# Substitutions in a nanobody against a Bacteroidota S23 ribosomal protein

The target was a protein from Bacteroidota annotated as S23 ribosomal protein, or possibly one domain of it. The site combined hydrophobic helical surface with polar and charged groups from nearby helices and loops. All structures and outcomes described here were computed, and none was measured experimentally.

Target sequence: MQNYKDLIVWQKSHLLILDIYRIARKFPKEEQYILTSQLKRACLSVVLNIVEGCGKYTDADTANFFQTSLGSIQETEYCLLLSKELEYINTEEYTQLEKSTGAIKGMLIALIKRIRDRSN

Starting nanobody: QVQLQESGGGLVQAGGSLRLSCAASGRSWGLGEVGWFRQAPGKEREFVATVNLFDDSIVYADFVKGRFTLSRDNAKNMVYLQMNSLKPEDTAVYYCGAALNLSEDHKAANYNYWGQGTQVTVSS

Co-folded model of the target and the binder:
Amino acid sequence: MQNYKDLIVWQKSHLLILDIYRIARKFPKEEQYILTSQLKRACLSVVLNIVEGCGKYTDADTANFFQTSLGSIQETEYCLLLSKELEYINTEEYTQLEKSTGAIKGMLIALIKRIRDRSN
Amino acid sequence: QVQLQESGGGLVQAGGSLRLSCAASGRSWGLGEVGWFRQAPGKEREFVATVNLFDDSIVYADFVKGRFTLSRDNAKNMVYLQMNSLKPEDTAVYYCGAALNLSEDHKAANYNYWGQGTQVTVSS
């Protein structure tokens, strides 16, 4: 098993979640069960799939969970874009979050490729 | 959790070449960077070259100046250091090092795993 706390992608994803939960507090109440809920669910899924992948016995299973996390980071990315376009977050907040989601996405892509290439 | 094993060291005349290899074993896919350091007697471990495992960018110490080339084979979990135009001042024990995080300053203290080292001796 891999200790998930040792992974830089986990460390960055954990910080992203904290930032997202902080900014979501100011979202309008009408979004509580729609955009706010979807954004929180998506970003939490990023980290939870990394954590679960680290607990797997085979590298193939690990890569599959990281693949699911990659899908979740893309969903998070879209929810953040929509939040910016709806003016729930300002341009400065969005720019910082976009950098963070981009870095996490790139790291997940690299990790999945690294794991799958070694399995060949 | 990660084990590193160097090979390819030896004795060579000035101007000669050596190729160092570093084999990683264990669950090494989570590493952030891997590289080479060297340590001459009585000196601190000195940065030589490293690769960022997320974007494949490579950084060399200034003294390398095109003489050394770092490369890797992800499928074999290997990192190589091709050393050309060797000088007596390159004489040292060469260590393969790996870090969980990306290092801005490439200091040895930021590296989590080390091999046992391989001796490189360059004679005049």

Numbering runs sequentially along each chain rather than following an antibody scheme, and residues belong to the nanobody unless marked as the target's.

In the starting model, CDR1 placed W29 against target Q2, L7, T62, F66, R114 and I115, with R27 and S28 making polar contacts alongside. F54 in CDR2 covered target I8, M107 and L111, while L100 and L102 in CDR3 met target D6 and I8, respectively. Framework N74 and N77 hydrogen-bonded to target R118. Each variant was built on and compared with the parent, the best design up to that point.

## Variant 1: R27Y, G30D, F54L, L100N

Here R27Y, G30D, F54L and L100N were examined. Predicted binding was greatly diminished, and no reliable complex was obtained. In the parent, R27 formed a salt bridge with target D59 and hydrogen bonds to target T62 and the K56 backbone. Tyrosine lacked its charge, leucine offered less surface than F54, and aspartate introduced a charge near target L7. Any of these, or the polar replacement of L100, could have contributed.

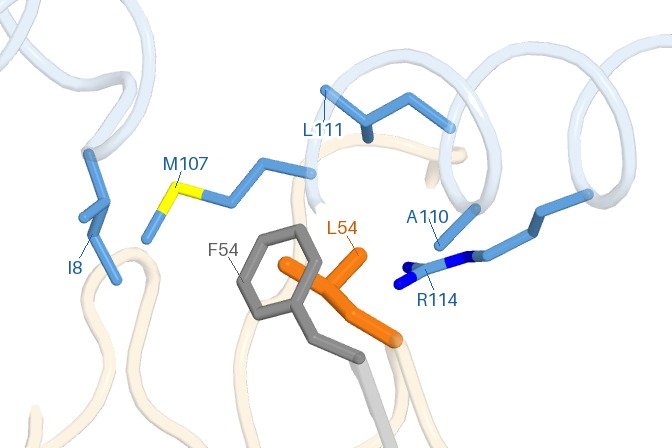
F54L beside target I8, M107 and L111, with the old side chain gray, the new one orange and target residues blue. The close-ups each come from a single predicted structure, whose polar contacts are dashed; the description keeps to bonds found in a majority of the models.

## Variant 2: S28T, W29Y

S28T and W29Y were expected to weaken the complex. Y29 kept the backbone hydrogen bond to target R114 and much of the tryptophan's packing, but no longer lay against target L7 or R114. T28 only grazed target R118, to which serine had hydrogen-bonded. The tyrosine hydroxyl may have suited this largely hydrophobic surface poorly, although the effects of the two substitutions could not be separated.

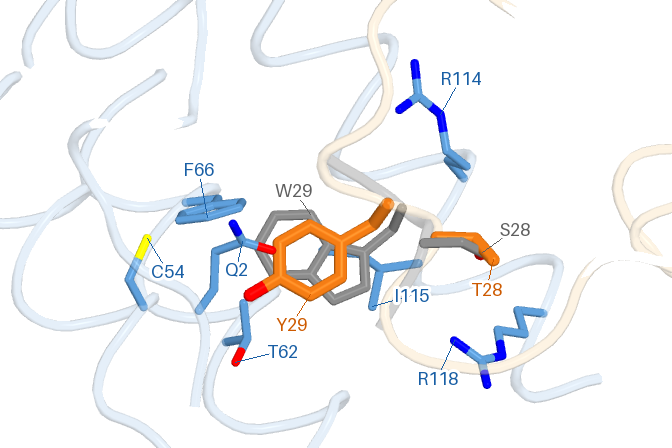
W29Y and S28T with target T62, F66, R114, I115 and R118.

## Variant 3: S28K, F54M

S28K and F54M, applied to the parent, yielded a far looser predicted binder that could not be placed reliably. Lysine put a positive charge where serine had bonded to the positively charged target R118. Methionine exchanged the flat ring covering target I8, M107 and L111 for a flexible chain. Repulsion and poorer packing were both plausible causes.

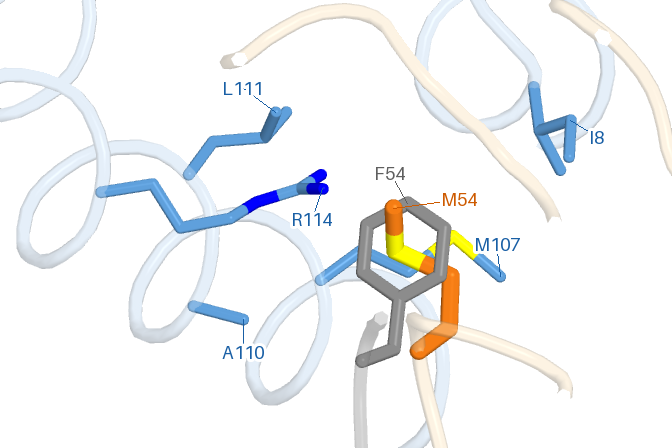
F54M with target I8, M107, A110 and L111.

## Variant 4: R27S, W29M, G30F, F54V

Here R27S, W29M, G30F and F54V were examined. Predicted binding fell sharply, leaving the orientation of the nanobody uncertain. The variant lacked the aromatic rings at 29 and 54 and the long reach of R27, so it probably gave up much of the original interface. These losses obscured any effect of adding a ring at 30, where glycine had scarcely met target L7 and R114.

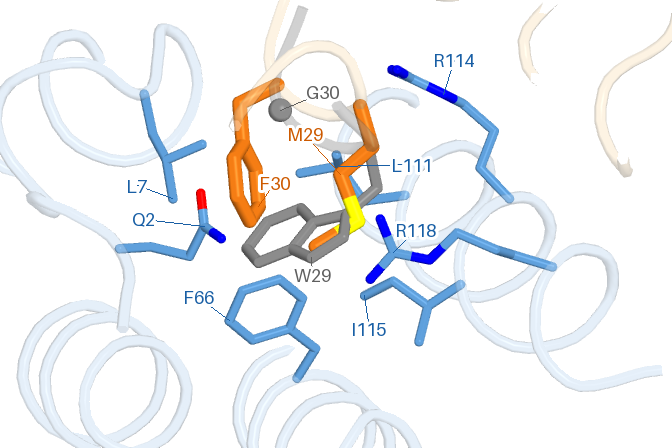
W29M and G30F with target Q2, L7, F66 and I115.

## Variant 5: W29F, N101Q

W29F and N101Q were expected to strengthen the complex, and this variant became the parent. F29 no longer packed against target R114 but kept the backbone hydrogen bond to it and still contacted target Q2, L7, T62, F66 and I115. A compact, wholly nonpolar ring may have fitted this surface well. In CDR3, N101 had only brushed target I8 and Q11, whereas the longer glutamine hydrogen-bonded to the backbone of target D6. Either substitution could have supplied the gain.

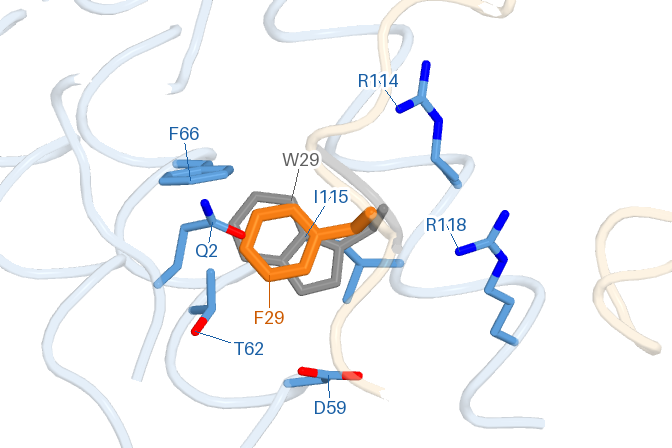
W29F with target Q2, T62, F66, R114 and I115.

## Variant 6: S28T, Q101N, N112D

S28T, Q101N and N112D together yielded a much looser predicted binder. T28 preserved the hydrogen bond to target R118, and CDR3 position 112 made no persistent contact before or after. Shortening Q101 removed its bond to the target D6 backbone, and R27 also lost its hydrogen bonds to target K56 and T62. These losses may have outweighed the relief of a like-charge approach between framework R72 and target R118.

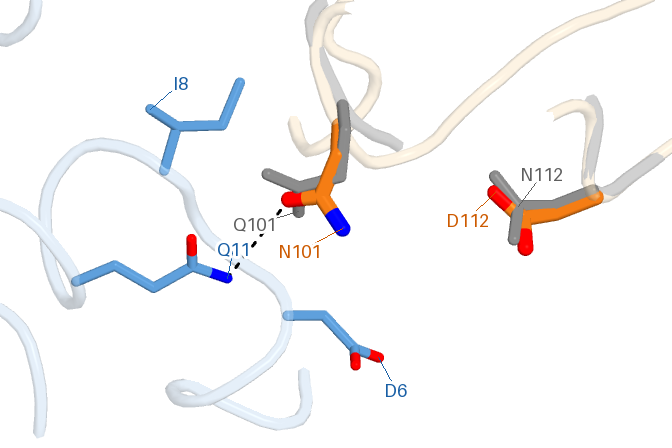
Q101N and N112D, shown with target D6, I8 and Q11.

## Variant 7: F29M, G30H, L53F, L102F

Here F29M, G30H, L53F and L102F were examined. Predicted binding was severely diminished, with no credible arrangement of the two chains. As in variant 4, methionine replaced the ring against target F66 and I115, a possible shared cause. The other substitutions added bulk near target L7, R114 and I8, so crowding could not be excluded.

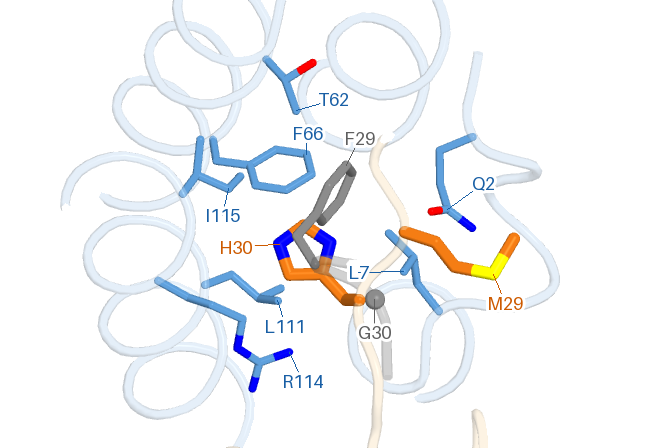
F29M and G30H near target L7, F66 and I115, with the variant laid onto the earlier design's pose.

## Variant 8: S28T, F54Y, L102F

S28T, F54Y and L102F were expected to leave the complex essentially unchanged in strength, and the parent was retained. T28 still bonded to target R118. Y54 stayed on target M107 and L111 but left I8, while F102 kept the leucine's contact with target I8 and extended to M107. The two rings appeared to redistribute coverage of the same hydrophobic patch.

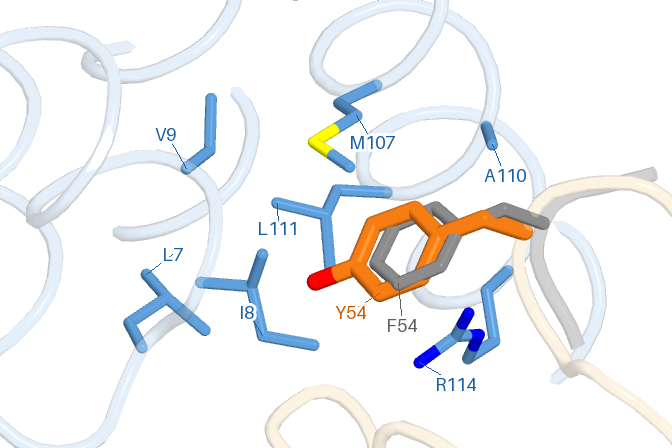
F54Y with target I8, M107, A110 and L111.

## Variant 9: G32A, Q101N, L102P, S103D

G32A, Q101N, L102P and S103D, applied to the parent, yielded a far looser predicted binder. Proline abandoned the leucine's packing against target I8 and may have constrained CDR3. N101 contacted target I8 and Q11 instead of the D6 backbone, and R27 again lost its bonds to target K56 and T62. Additional F54 packing on target A110 and R114 evidently did not compensate. Position 32 remained marginal to the interface, and position 103 stayed outside it.

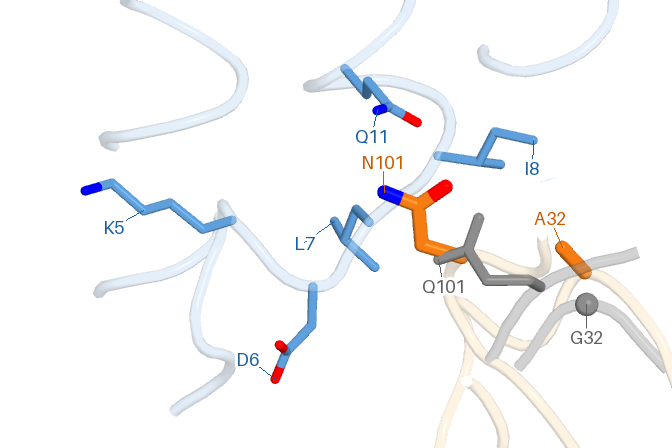
Q101N and G32A with target D6, L7, I8 and Q11.

## Variant 10: S28T, G30F, F54Y

Here S28T, G30F and F54Y were examined. Predicted binding was enhanced, and all three were carried forward. Where glycine had made only glancing contact, F30 packed against target Q2, L7 and C54. T28 and Y54 preserved their predecessors' contacts. R27 gained a hydrogen bond to the target C54 backbone while losing its salt bridge with target D59, and L53 settled against target R114.

Because S28T and F54Y had also appeared in the neutral variant 8, the likeliest explanation was that F30 filled unused space, although it was never tested alone.

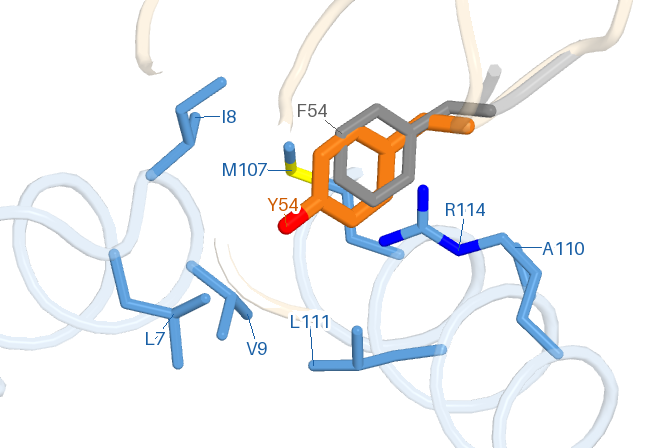
F54Y with target L7, I8, M107 and L111.

## Variant 11: T28S, F29W, Y54F

The reversions T28S, F29W and Y54F were expected to weaken the complex substantially. Contacts at 28 and 54 were unchanged. W29 reached target Q2, L7 and D59, and R27 recovered its salt bridge. However, F30 lost its packing against target L7 and C54, and R27 its bond to the target C54 backbone. The larger tryptophan may have competed with the neighboring ring for space.

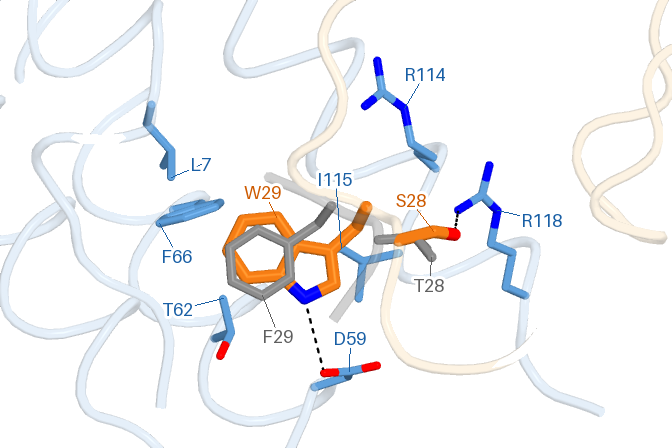
F29W and T28S with target L7, D59, F66 and R118.

## Variant 12: T28I, L53R, Y54V

T28I, L53R and Y54V yielded a much looser predicted binder with no dependable binding mode. Isoleucine lacked the hydroxyl suited to bonding with target R118, and arginine brought a like charge to where L53 had rested on target R114. Valine was probably too small to span target I8, M107 and L111. The individual costs remained unresolved.

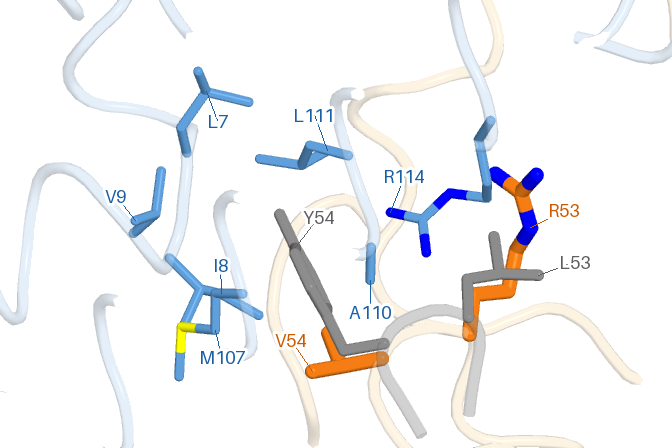
Y54V and L53R with target I8, M107, L111 and R114.

## Variant 13: R27Q, T28N, F30V, L100F

Here R27Q, T28N, F30V and L100F were examined. Predicted binding was greatly diminished, and the modelled complex was unreliable. Glutamine may have been too short to reproduce the bonds from R27 to the target C54 and K56 backbones, and valine offered less surface to target Q2, L7 and C54. The changes facing target R118 and D6, at 28 and 100 respectively, could also have contributed.

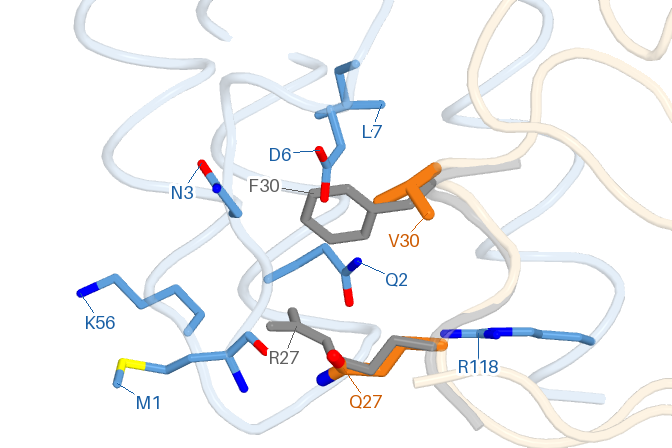
F30V and R27Q with target Q2, D6, L7 and K56.

## Variant 14: R27L, F30N, L53E, Q101L

R27L, F30N, L53E and Q101L were expected to weaken the complex severely, and no trustworthy placement emerged. Leucine side chains at 27 and 101 could not hydrogen-bond to the target backbone, and asparagine removed the ring at 30. Glutamate at 53 might have paired with target R114, but any such benefit was hidden among the other changes.

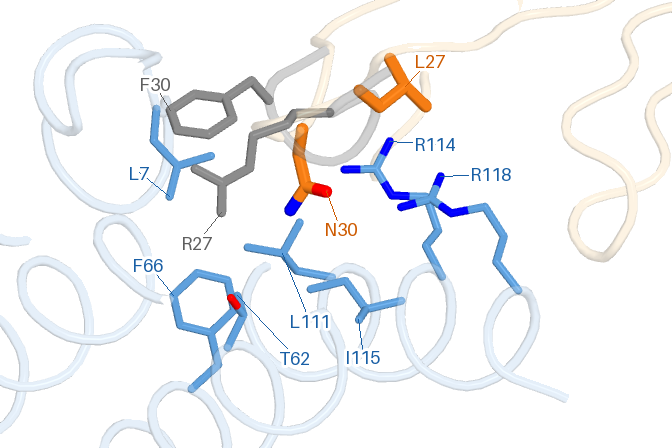
F30N and R27L near target L7, T62 and F66, with the variant laid onto the earlier design's pose.

## Variant 15: G32A, D55T, L102F, K107P

G32A, D55T, L102F and K107P, applied to the parent, yielded a tighter predicted binder, which became the new parent. F102 packed against target I8 as leucine had, while Y54 withdrew from that residue. A32 only skimmed target I8, and neither 55 in CDR2 nor 107 in CDR3 held a lasting contact. Elsewhere, F30 gained packing against target D6, and the backbone of framework A75 hydrogen-bonded to target S119. Contacts at the substituted positions did not explain the gain, which may have reflected altered loop conformations.

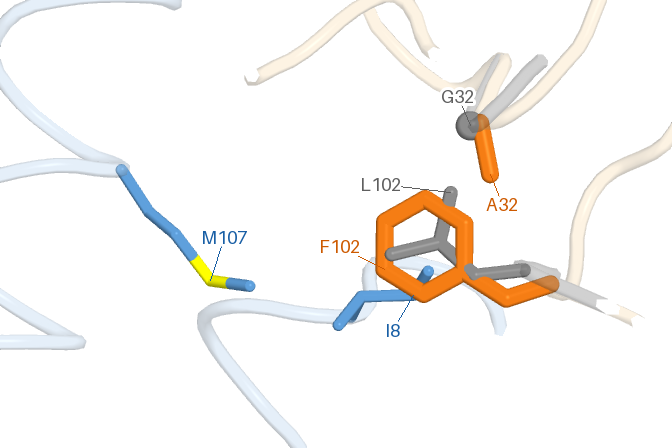
L102F and G32A with target I8 and M107.

## Variant 16: R27Y, L31R, Y54L, L100M

Here R27Y, L31R, Y54L and L100M were examined. Predicted binding dropped steeply, and the nanobody could not be positioned with confidence. As in variant 1, R27 and the ring at 54 were removed together. Arginine at 31 also added a positive charge near target R114, to which the L31 backbone had bonded. The effect of methionine at 100, facing target D6, was unclear.

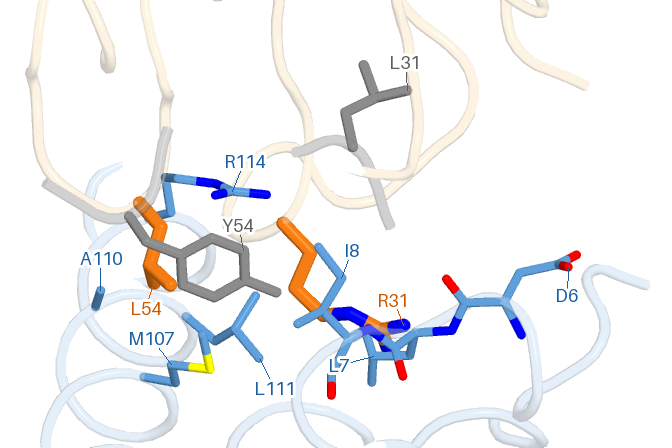
Y54L and L31R near target M107, L111 and R114, with the variant laid onto the earlier design's pose.

## Variant 17: F29W, Y54F, N112D

F29W, Y54F and N112D were expected to weaken the complex greatly. W29 and F54 each touched more of the target, including R114, while D112 stayed clear of it. R27 regained the salt bridge with target D59 but lost its bonds to the target C54 and K56 backbones, and F30 lost contact with target D6. As in variant 11, tryptophan may have displaced its CDR1 neighbors, although Y54F accompanied it both times.

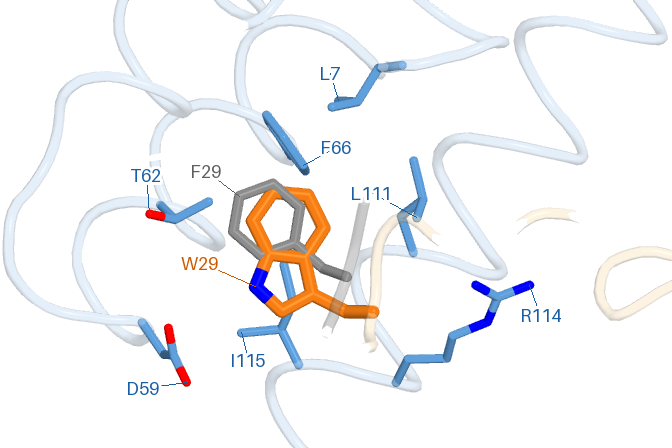
F29W with target L7, D59, T62, F66 and I115.

## Final design

Variant 15 was the best design overall, with a confidently modelled interface and far stronger predicted binding than the starting nanobody. It carried S28T, W29F, G30F, G32A, F54Y, D55T, N101Q, L102F and K107P.

Final sequence: QVQLQESGGGLVQAGGSLRLSCAASGRTFFLAEVGWFRQAPGKEREFVATVNLYTDSIVYADFVKGRFTLSRDNAKNMVYLQMNSLKPEDTAVYYCGAALQFSEDHPAANYNYWGQGTQVTVSS

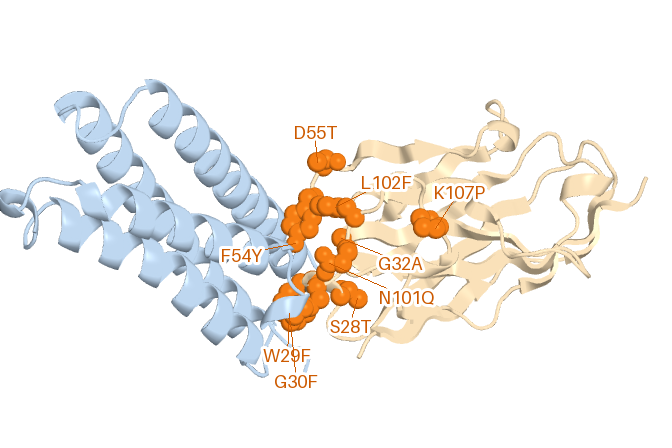
The whole final complex, with the target pale blue, the nanobody pale orange and side chains that differ from the start as orange spheres.

## What the predictions favored

Most preferences were inferred from combined substitutions. In CDR1, the predictions favored phenylalanine at 29 against target T62, F66 and I115, paired with phenylalanine at 30 against target Q2, L7 and C54. They also favored arginine at 27, whose hydrogen bonds to the target backbone tracked the outcomes better than its salt bridge did, and a small hydroxyl side chain at 28 facing target R118.

The patch formed by target I8, M107 and L111 suited an aromatic ring at 54 and leucine or phenylalanine at 102. Glutamine at 101 reached the target D6 backbone, which asparagine did not. Target R114 was held by backbone hydrogen bonds from 29, 31 and 53 and by framework N74.

The predictions argued against nonaromatic residues at 29 or 54, tryptophan at 29 beside F30, replacement of R27, proline at 102, and new positive charges near target R114 and R118. Broader contact by an individual side chain was not favored when its neighbors lost their own packing and hydrogen bonds.